The target is a DUF1294 domain-containing protein from Caldilineales, or possibly one domain of it: MHDHAASHPIWSFQAKLASRLLKWAALSMGLGAALLWGSAFARGFGVQAIAWGAIDGALALSARRGTRNKAETAGPVDAARSARNLRRLLWLNTGLDVLYVAGGAWLARTKGRDNPNWRGQGWSVMVQGAFLFLFDLWHALKTPGPTR

The starting binder is a 70-residue minibinder with two helices: DKESDRRAAIALIKFIAAVRAIRLLIVKIIDLSDDDDGDDDKKKELKEKLIELIESALSDLSEFFEAISD

The predicted pose of the binder on its target:
């Protein structure tokens, strides 16, 4: 009997979020690996894309595991707490993603001014930060709320 | 300097990984604190891991700036 866990939208929402992040991670790693065959800029871009994809993938798999475990054992109070905490995390992440974009831009314009590899790394961090900003913001706005 | 560049890139990646892990760990600790339970050992373990991760993140950030400022 799984009516309580299955009826609360937070568990389905978390599972979809993790799956979407995993897809982005796979794309990032795949594109990054292909770019290692290119110019110095492409290789710098690719290294960061692989690294961010690996991080995102690990986090997505961990989140899927945690969601499945909680969906099997959690009661209604636990579901409400998870929804509140996920919303807090996503808003915090949205703010931090701005820092990723700013940091990548700074890196591309400083170390990357005369070094194409570092310029690629800076731009890759910017792209990753921008995607995660939109990803985190959209999910933060869509997180199922408690009654209040 | 290629060695310095490699150290900087590794430090940057490690810092980003640590920051992202810290956020999830904070949420997990908050979840356990909201439970009125006897799972104090797990909460204590997670808090110790959080401290280690924060220290690692600060160390990685310091290494990054040291390596890129030549």
């Amino acid at each position: 009997m799984h009516d309580h866990a299955a009826s609360h939208p937070i568990w389905s929402f978390q599972a979809k979020l993790a799956s979407r992040l995993l897809k982005w991670a796979a794309l990032s790693m795949g594109l990054g690996a292909a770019l290692l065959w290119g110019s110095a800029f492409a290789r710098g871009f690719g290294v960061q894309a692989i690294a961010w994809g690996a991080i995102d993938g690990a986090l997505a798999l961990s989140a899927r595991r945690g969601t499945r475990n909680k969906a099997e054992t959690a009661g209604p109070v636990d579901a409400a707490r998870s929804a509140r905490n996920l919303r807090r995390l996503l808003w915090l992440n949205t703010g931090l993603d701005v820092l990723y974009v700013a940091g990548g831009a700074w890196l591309a314009r400083t170390k990357g001014r005369d070094n194409p590899n570092w310029r690629g790394q800076g731009w890759s961090v910017m792209v990753q930060g921008a995607f995660l900003f939109l990803f985190d913001l959209w999910h933060a706005l869509k997180t199922p709320g408690p009654t209040r | 300097d290629k060695e310095s560049d490699r150290r900087a890139a590794i430090a940057l990646i490690k810092f980003i990984a640590a920051v992202r892990a810290i956020r999830l760990l904070i949420v997990k600790i908050i979840d356990l604190s909201d439970d009125d339970d006897g799972d104090d050992d797990k909460k204590k373990e997670l808090k110790e891991k959080l401290i280690e991760l924060i220290e690692s993140a600060l160390s990685d950030l310091s290494e990054f700036f040291e390596a890129i400022s030549d």

The site on the target is almost entirely helical. It includes aromatic side chains (Trp52, Tyr100, Trp106, Trp118), aliphatic ones (Ile55, Leu59, Leu89, Leu92, Leu96), neutral polar ones (Asn85, Asn93, Gln121) and charged ones (Asp56, Arg81, Arg84, Arg88, Lys111). All structures here are computed, as is every verdict on whether an edit helps, harms or preserves binding; nothing is measured.

Each round edits the parent, the best design so far. At first this is the starting binder, which cannot be placed on the target with confidence, so its residues have no known partners.

Round 1 makes R23K+F64Y, exchanging one long cation for another in the binder's first helix and adding a hydroxyl to an aromatic ring in its second. Predicted binding is reduced. The variant is no easier to place than the parent, and the loss cannot be assigned to either edit.

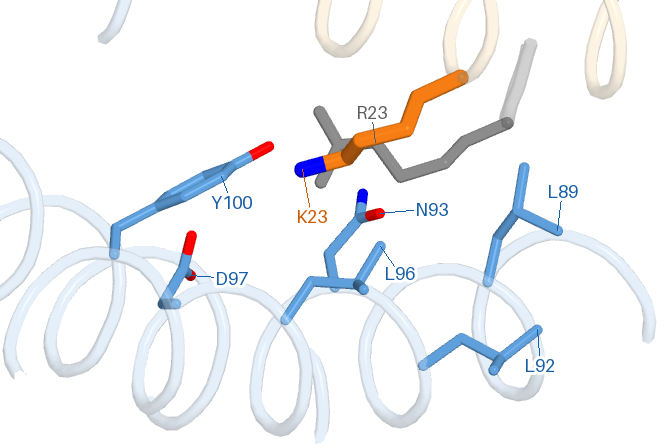
R23K, with the old side chain in gray, the new one in orange and target residues, including Leu92, Asn93 and Leu96, in blue. Dashes in these pictures mark polar contacts in a single prediction; the text counts only contacts that most of the models share.

Round 2, I13V+F64Q, shortens Ile13 in the first helix by a carbon and replaces the Phe64 ring with a polar amide. The result is a poorer predicted binder. Both edits remove nonpolar surface, but without a dependable model of the complex that is only a possible cause.

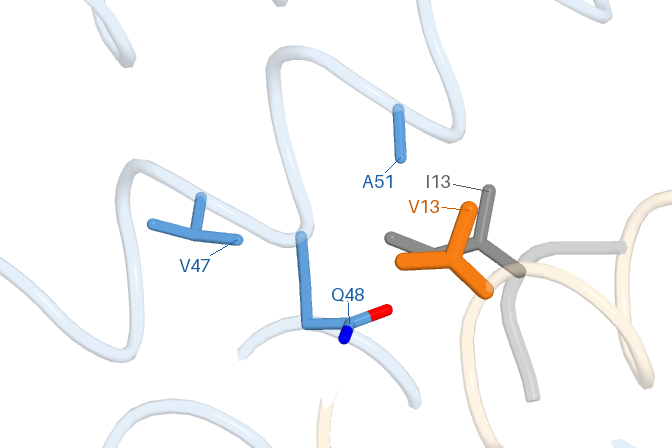
I13V with target Val47, Gln48 and Ala51.

In round 3, A9G+I13L removes the methyl group of Ala9 and moves the branch point of Ile13, one helical turn away. This design ranks worse, and its position stays uncertain. Glycine generally destabilizes a helix, which may contribute.

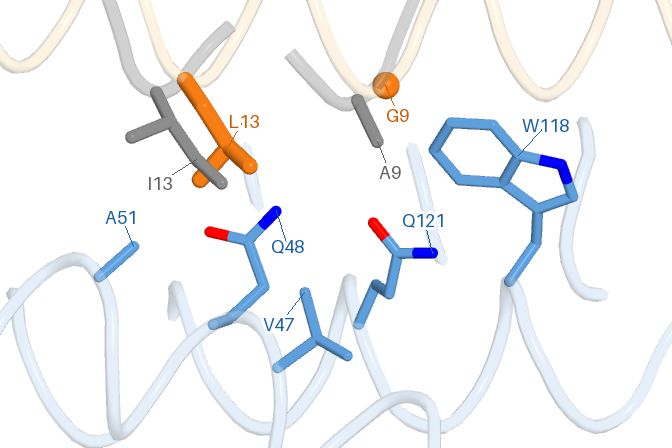
A9G+I13L with target Val47, Gln48, Ala51, Trp118 and Gln121.

Round 4 tries I13M+F65Y, putting a flexible, unbranched chain in the first helix and a phenol in the second. The pair is predicted to bind more weakly. No reliable contacts emerge to explain why.

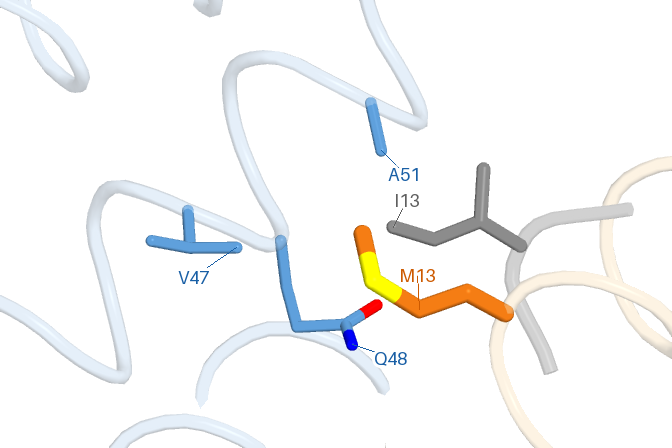
I13M with target Val47, Gln48 and Ala51.

Round 5, L12E+D70N, charges a hydrophobic position in the first helix and neutralizes the binder's last side chain. The variant is expected to be a weaker binder and remains unplaced. Burying a glutamate where leucine sat would be costly, though nothing here establishes that this happens.

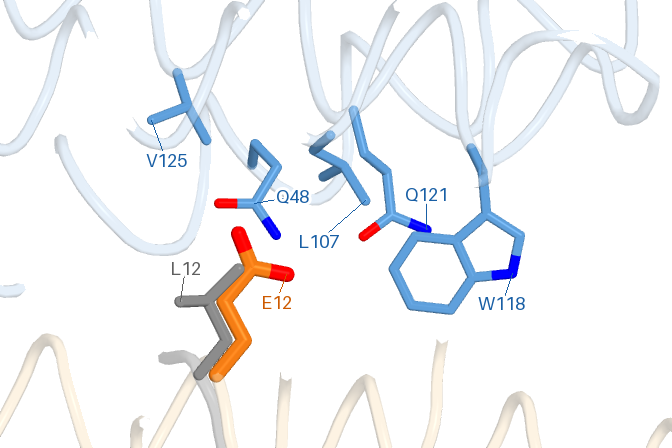
L12E with target Gln48, Leu107, Trp118 and Gln121.

In round 6, L12T+D35K makes Leu12 smaller and more polar and reverses a charge in the acidic loop between the binder's helices. Predicted binding is reduced, again without a trustworthy arrangement to interpret. The starting binder remains the parent.

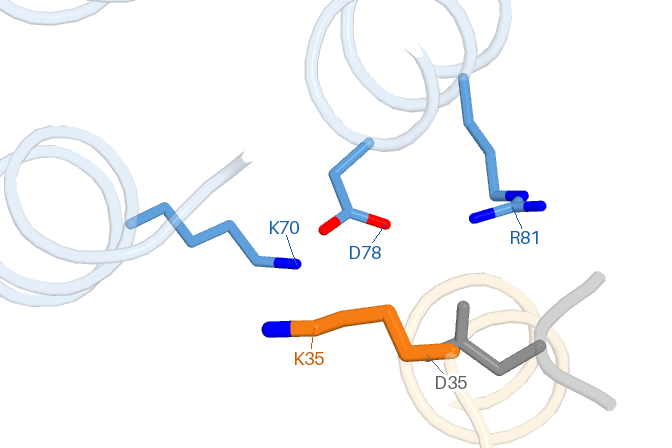
D35K with target Lys70, Asp78 and Arg81.

Round 7 makes R23Y+I30V, both in the first helix, trading a cation for a bulky aromatic ring and trimming an isoleucine. Predicted binding is essentially unchanged. Since neither design has a settled position, the tie says little about what these sites tolerate, and the edits are dropped.

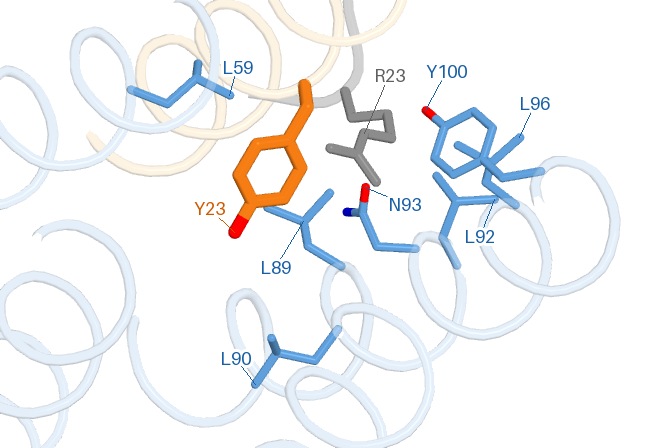
R23Y with target Leu89, Leu92, Asn93, Leu96 and Tyr100.

Round 8 is the single edit D5G, which removes an acidic side chain near the start of the first helix. It ranks worse. Aspartate suits a helix's amino end and glycine loosens it, so the cost could lie within the binder; the docking is too uncertain to tell.

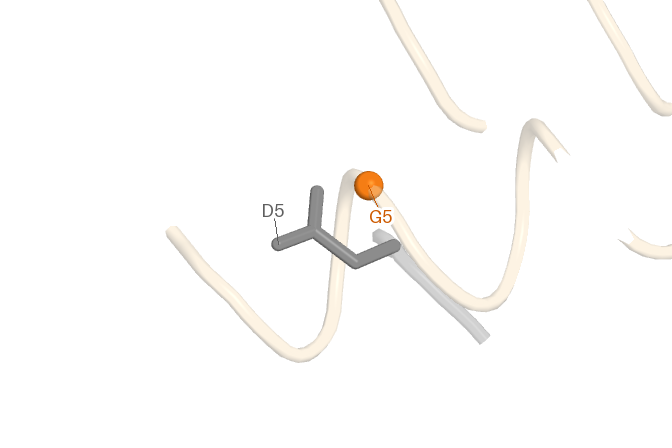
D5G, with the old binder laid onto the new pose and no target residue close enough to draw.

Round 9, R23N, replaces Arg23, which has no established partner, with a short, neutral amide. The design is a far better predicted binder and becomes the parent. It now takes up a defined position, with its first helix lying along the target and Asn23 hydrogen-bonded to target Asn93. That residue lies among Leu89, Leu92 and Leu96. The likely explanation is that asparagine offers it a polar partner while being small enough to let the helices close together. Arginine, lysine and tyrosine are all larger, and no design carrying them here has settled onto the target.

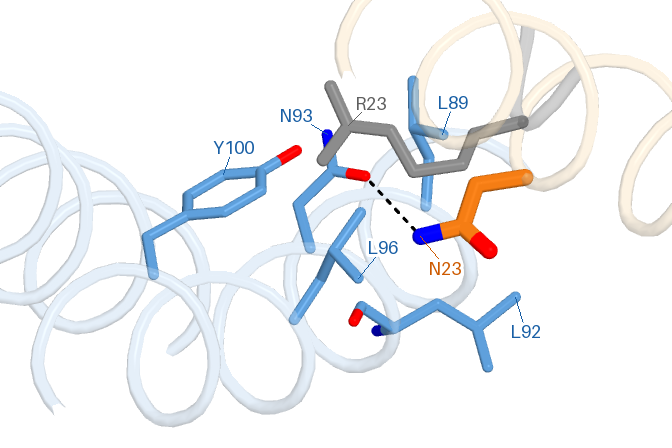
R23N with target Leu89, Leu92, Asn93, Leu96 and Tyr100.

Round 10 makes D5P+L24Y. In the new parent, Asp5 lies against target Trp118 and hydrogen-bonds to it, while Leu24 rests on target Leu89. The variant is predicted to bind far more weakly and can no longer be placed reliably. Proline cannot supply the side-chain hydrogen bond, and tyrosine may be too large for the leucine's space. Either edit, or both, could be responsible.

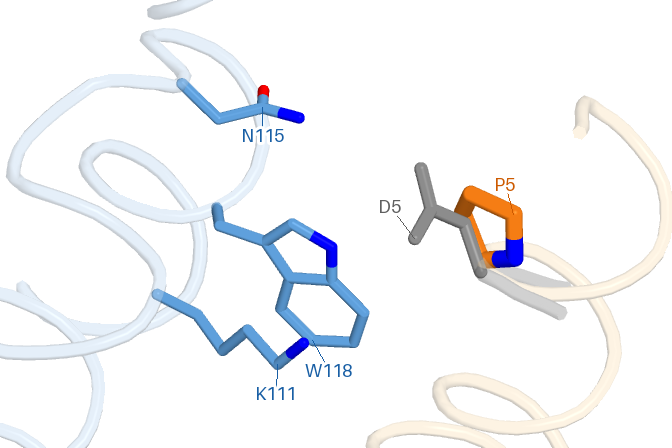
D5P with target Lys111, Asn115 and Trp118.

Round 11, R20Q, alters a residue midway along the first helix. Arg20 forms a salt bridge with target Asp56 and lies against target Ile55, Leu59 and Tyr100. Predicted binding is sharply reduced, and the defined binding mode disappears. With only one edit, the loss belongs to this position. Arginine probably suits it because its long stem covers nonpolar surface while its tip reaches the carboxylate. Glutamine is shorter and has no charge.

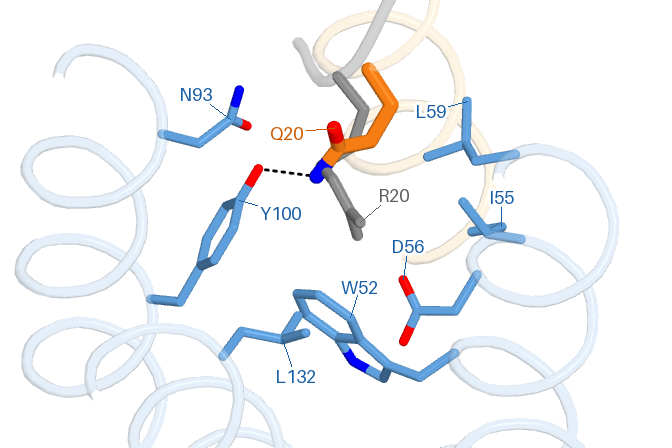
R20Q with target Ile55, Asp56, Leu59 and Tyr100.

In round 12, I30L changes the shape of a side chain that leans on target Arg88, near the far end of the first helix. The design ranks worse. Leu30 meets target Asn85 instead, adding a backbone hydrogen bond, and binder Asn23 gains contact with target Leu89. Farther away, however, binder Ile16 loses target Tyr100, and binder Val19 loses both Leu96 and Tyr100. The isomer seems to shift the whole helix, giving up central hydrophobic contacts that the new ones do not repay.

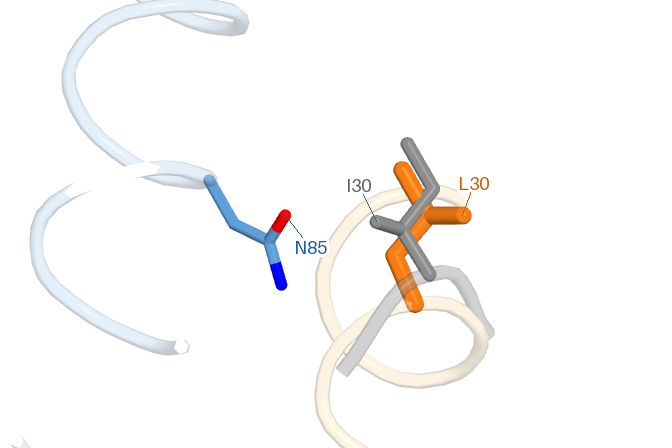
I30L with target Asn85, the old binder laid onto the new pose.

Round 13, I16V+I30V, takes a carbon from each of two isoleucines. Ile16 touches target Trp52 and Tyr100, and Ile30 touches target Arg88. The variant is expected to be a much weaker binder. Val30 still reaches Arg88, but Val16 keeps only Trp52, and binder Val19 also parts from Tyr100. The contacts point toward position 16, where valine looks too short to span the aromatic pair, although the edits are not separated.

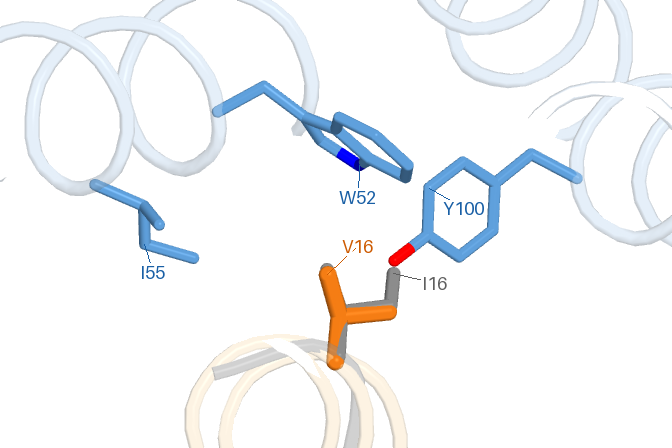
I16V with target Trp52, Ile55 and Tyr100.

Round 14 makes A9T+S69A. Ala9 only grazes target Gln48, Trp118 and Gln121, and Ser69, in the binder's tail, has no lasting partner. Predicted binding is about the same, so the parent stands. Thr9 sits against Gln121 and hydrogen-bonds to it, Ala69 stays free, and binder Val19 loses target Tyr100. A new hydrogen bond need not bring a net gain, perhaps because both groups must give up water to form it.

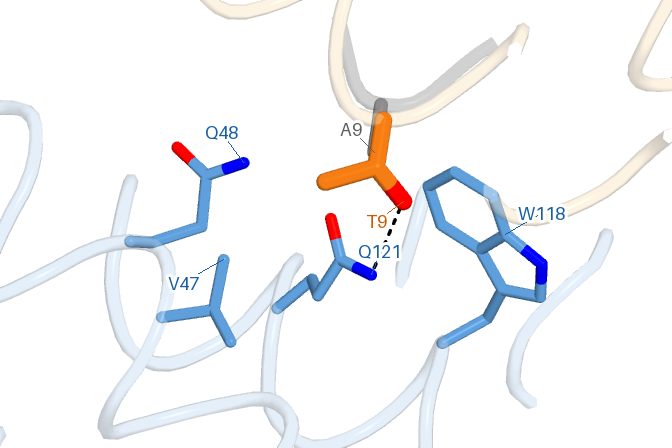
A9T with target Val47, Gln48, Trp118 and Gln121.

In round 15, I13L+D35E changes Ile13, which fits against target Ala51, and lengthens loop residue Asp35, which just brushes target Arg81. This is a far poorer predicted binder, and confidence in its placement is lost. Both edits look conservative, but a close fit over a small alanine may depend on where the side chain branches. That would agree with the losses in rounds 2 to 4, though position 13 is never changed alone in these designs and Glu35 may share the blame.

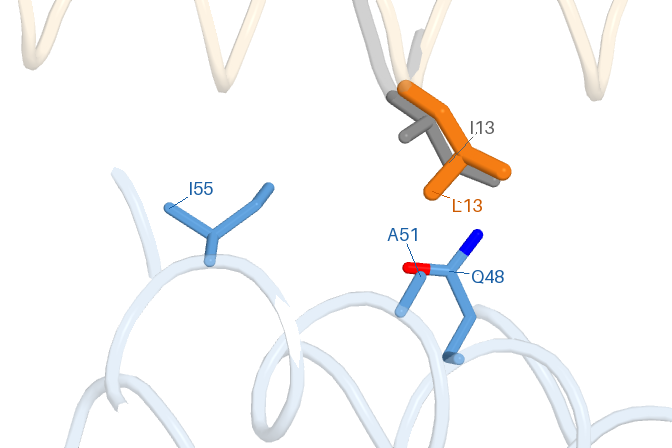
I13L with target Gln48, Ala51 and Ile55.

Round 16 makes A9T+V19L. Ala9 again starts with only glancing contacts, while Val19 touches target Leu96 and Tyr100. Predicted binding is improved, and both edits pass into the new parent. Thr9 forms its hydrogen bond to target Gln121, Leu19 rests on Leu96 without touching Tyr100, and binder Asn23 now lies against target Leu92. The longer leucine may seat this stretch of helix more snugly. Round 14, which had Thr9 and made no gain, suggests that Leu19 matters, but whether it would help without Thr9 is untested.

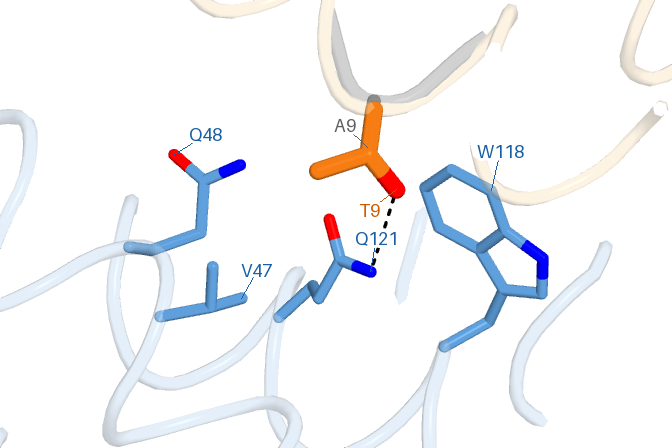
A9T with target Val47, Gln48, Trp118 and Gln121.

Round 17, S69A, removes the hydroxyl from a tail residue that has no persistent contact with the target. Predicted binding is practically unchanged. Ala69 finds no partner either, as expected for a position outside the interface, and the parent is kept.

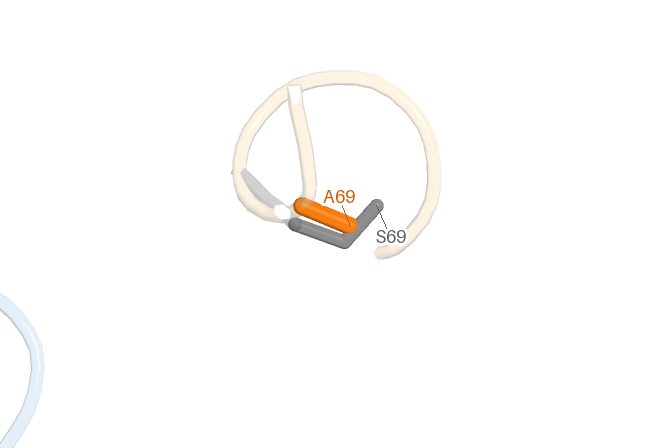
S69A, with no target residue close enough to draw.

The best design overall comes from round 16. It carries A9T+V19L+R23N, has a confidently modelled interface, and is a far better predicted binder than the start: DKESDRRATIALIKFIAALRAINLLIVKIIDLSDDDDGDDDKKKELKEKLIELIESALSDLSEFFEAISD

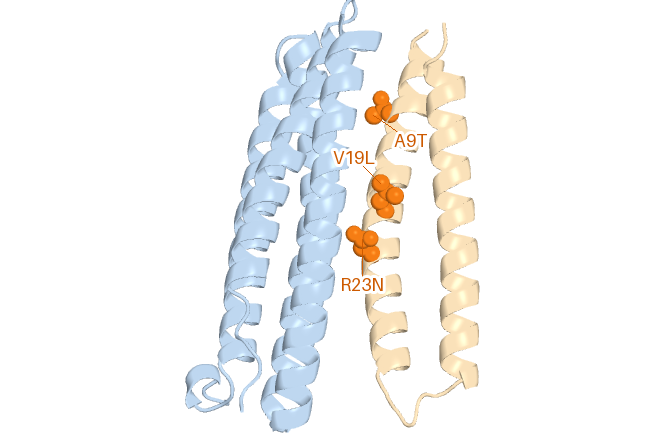
The whole final complex, with the target in pale blue, the binder in pale orange and the side chains that differ from the start as orange spheres.

Against this target, the predictions favor a long helix whose contact face is hydrophobic apart from well-matched polar groups. The firmest evidence concerns binder positions 20 and 23. Position 20 calls for arginine, long enough to cross target Ile55, Leu59 and Tyr100 and charged to pair with Asp56. Position 23 calls for a compact amide, which in the final model hydrogen-bonds to target Asn93 and the backbone of Leu92.

Around these, the favored binder has aliphatic side chains of particular shapes: Ile13 against target Ala51, Ile16 across Trp52 and Tyr100, Leu19 on Leu96, Leu24 on Leu89 and Ile30 on Arg88. At one end of the helix, binder Asp5 and Thr9 hydrogen-bond to target Trp118 and Gln121. At the other, binder Asp31 pairs with target Arg81, and Asp34 with Arg84 and Arg88. The second helix adds Phe64 and Phe65 against target Trp106, and Ile68 against Lys111. These contacts toward the edges are modelled, but their separate worth is not established.

The predictions argue against a large side chain at position 23, a shorter, neutral one at 20, and leucine at 30. Less certainly, since the evidence comes from paired edits, they discourage shortening Ile16, reshaping Ile13, or introducing proline at 5 or tyrosine at 24. Position 69 accepts serine or alanine alike, whereas along the contact face even an exchange of isomers can reduce predicted binding.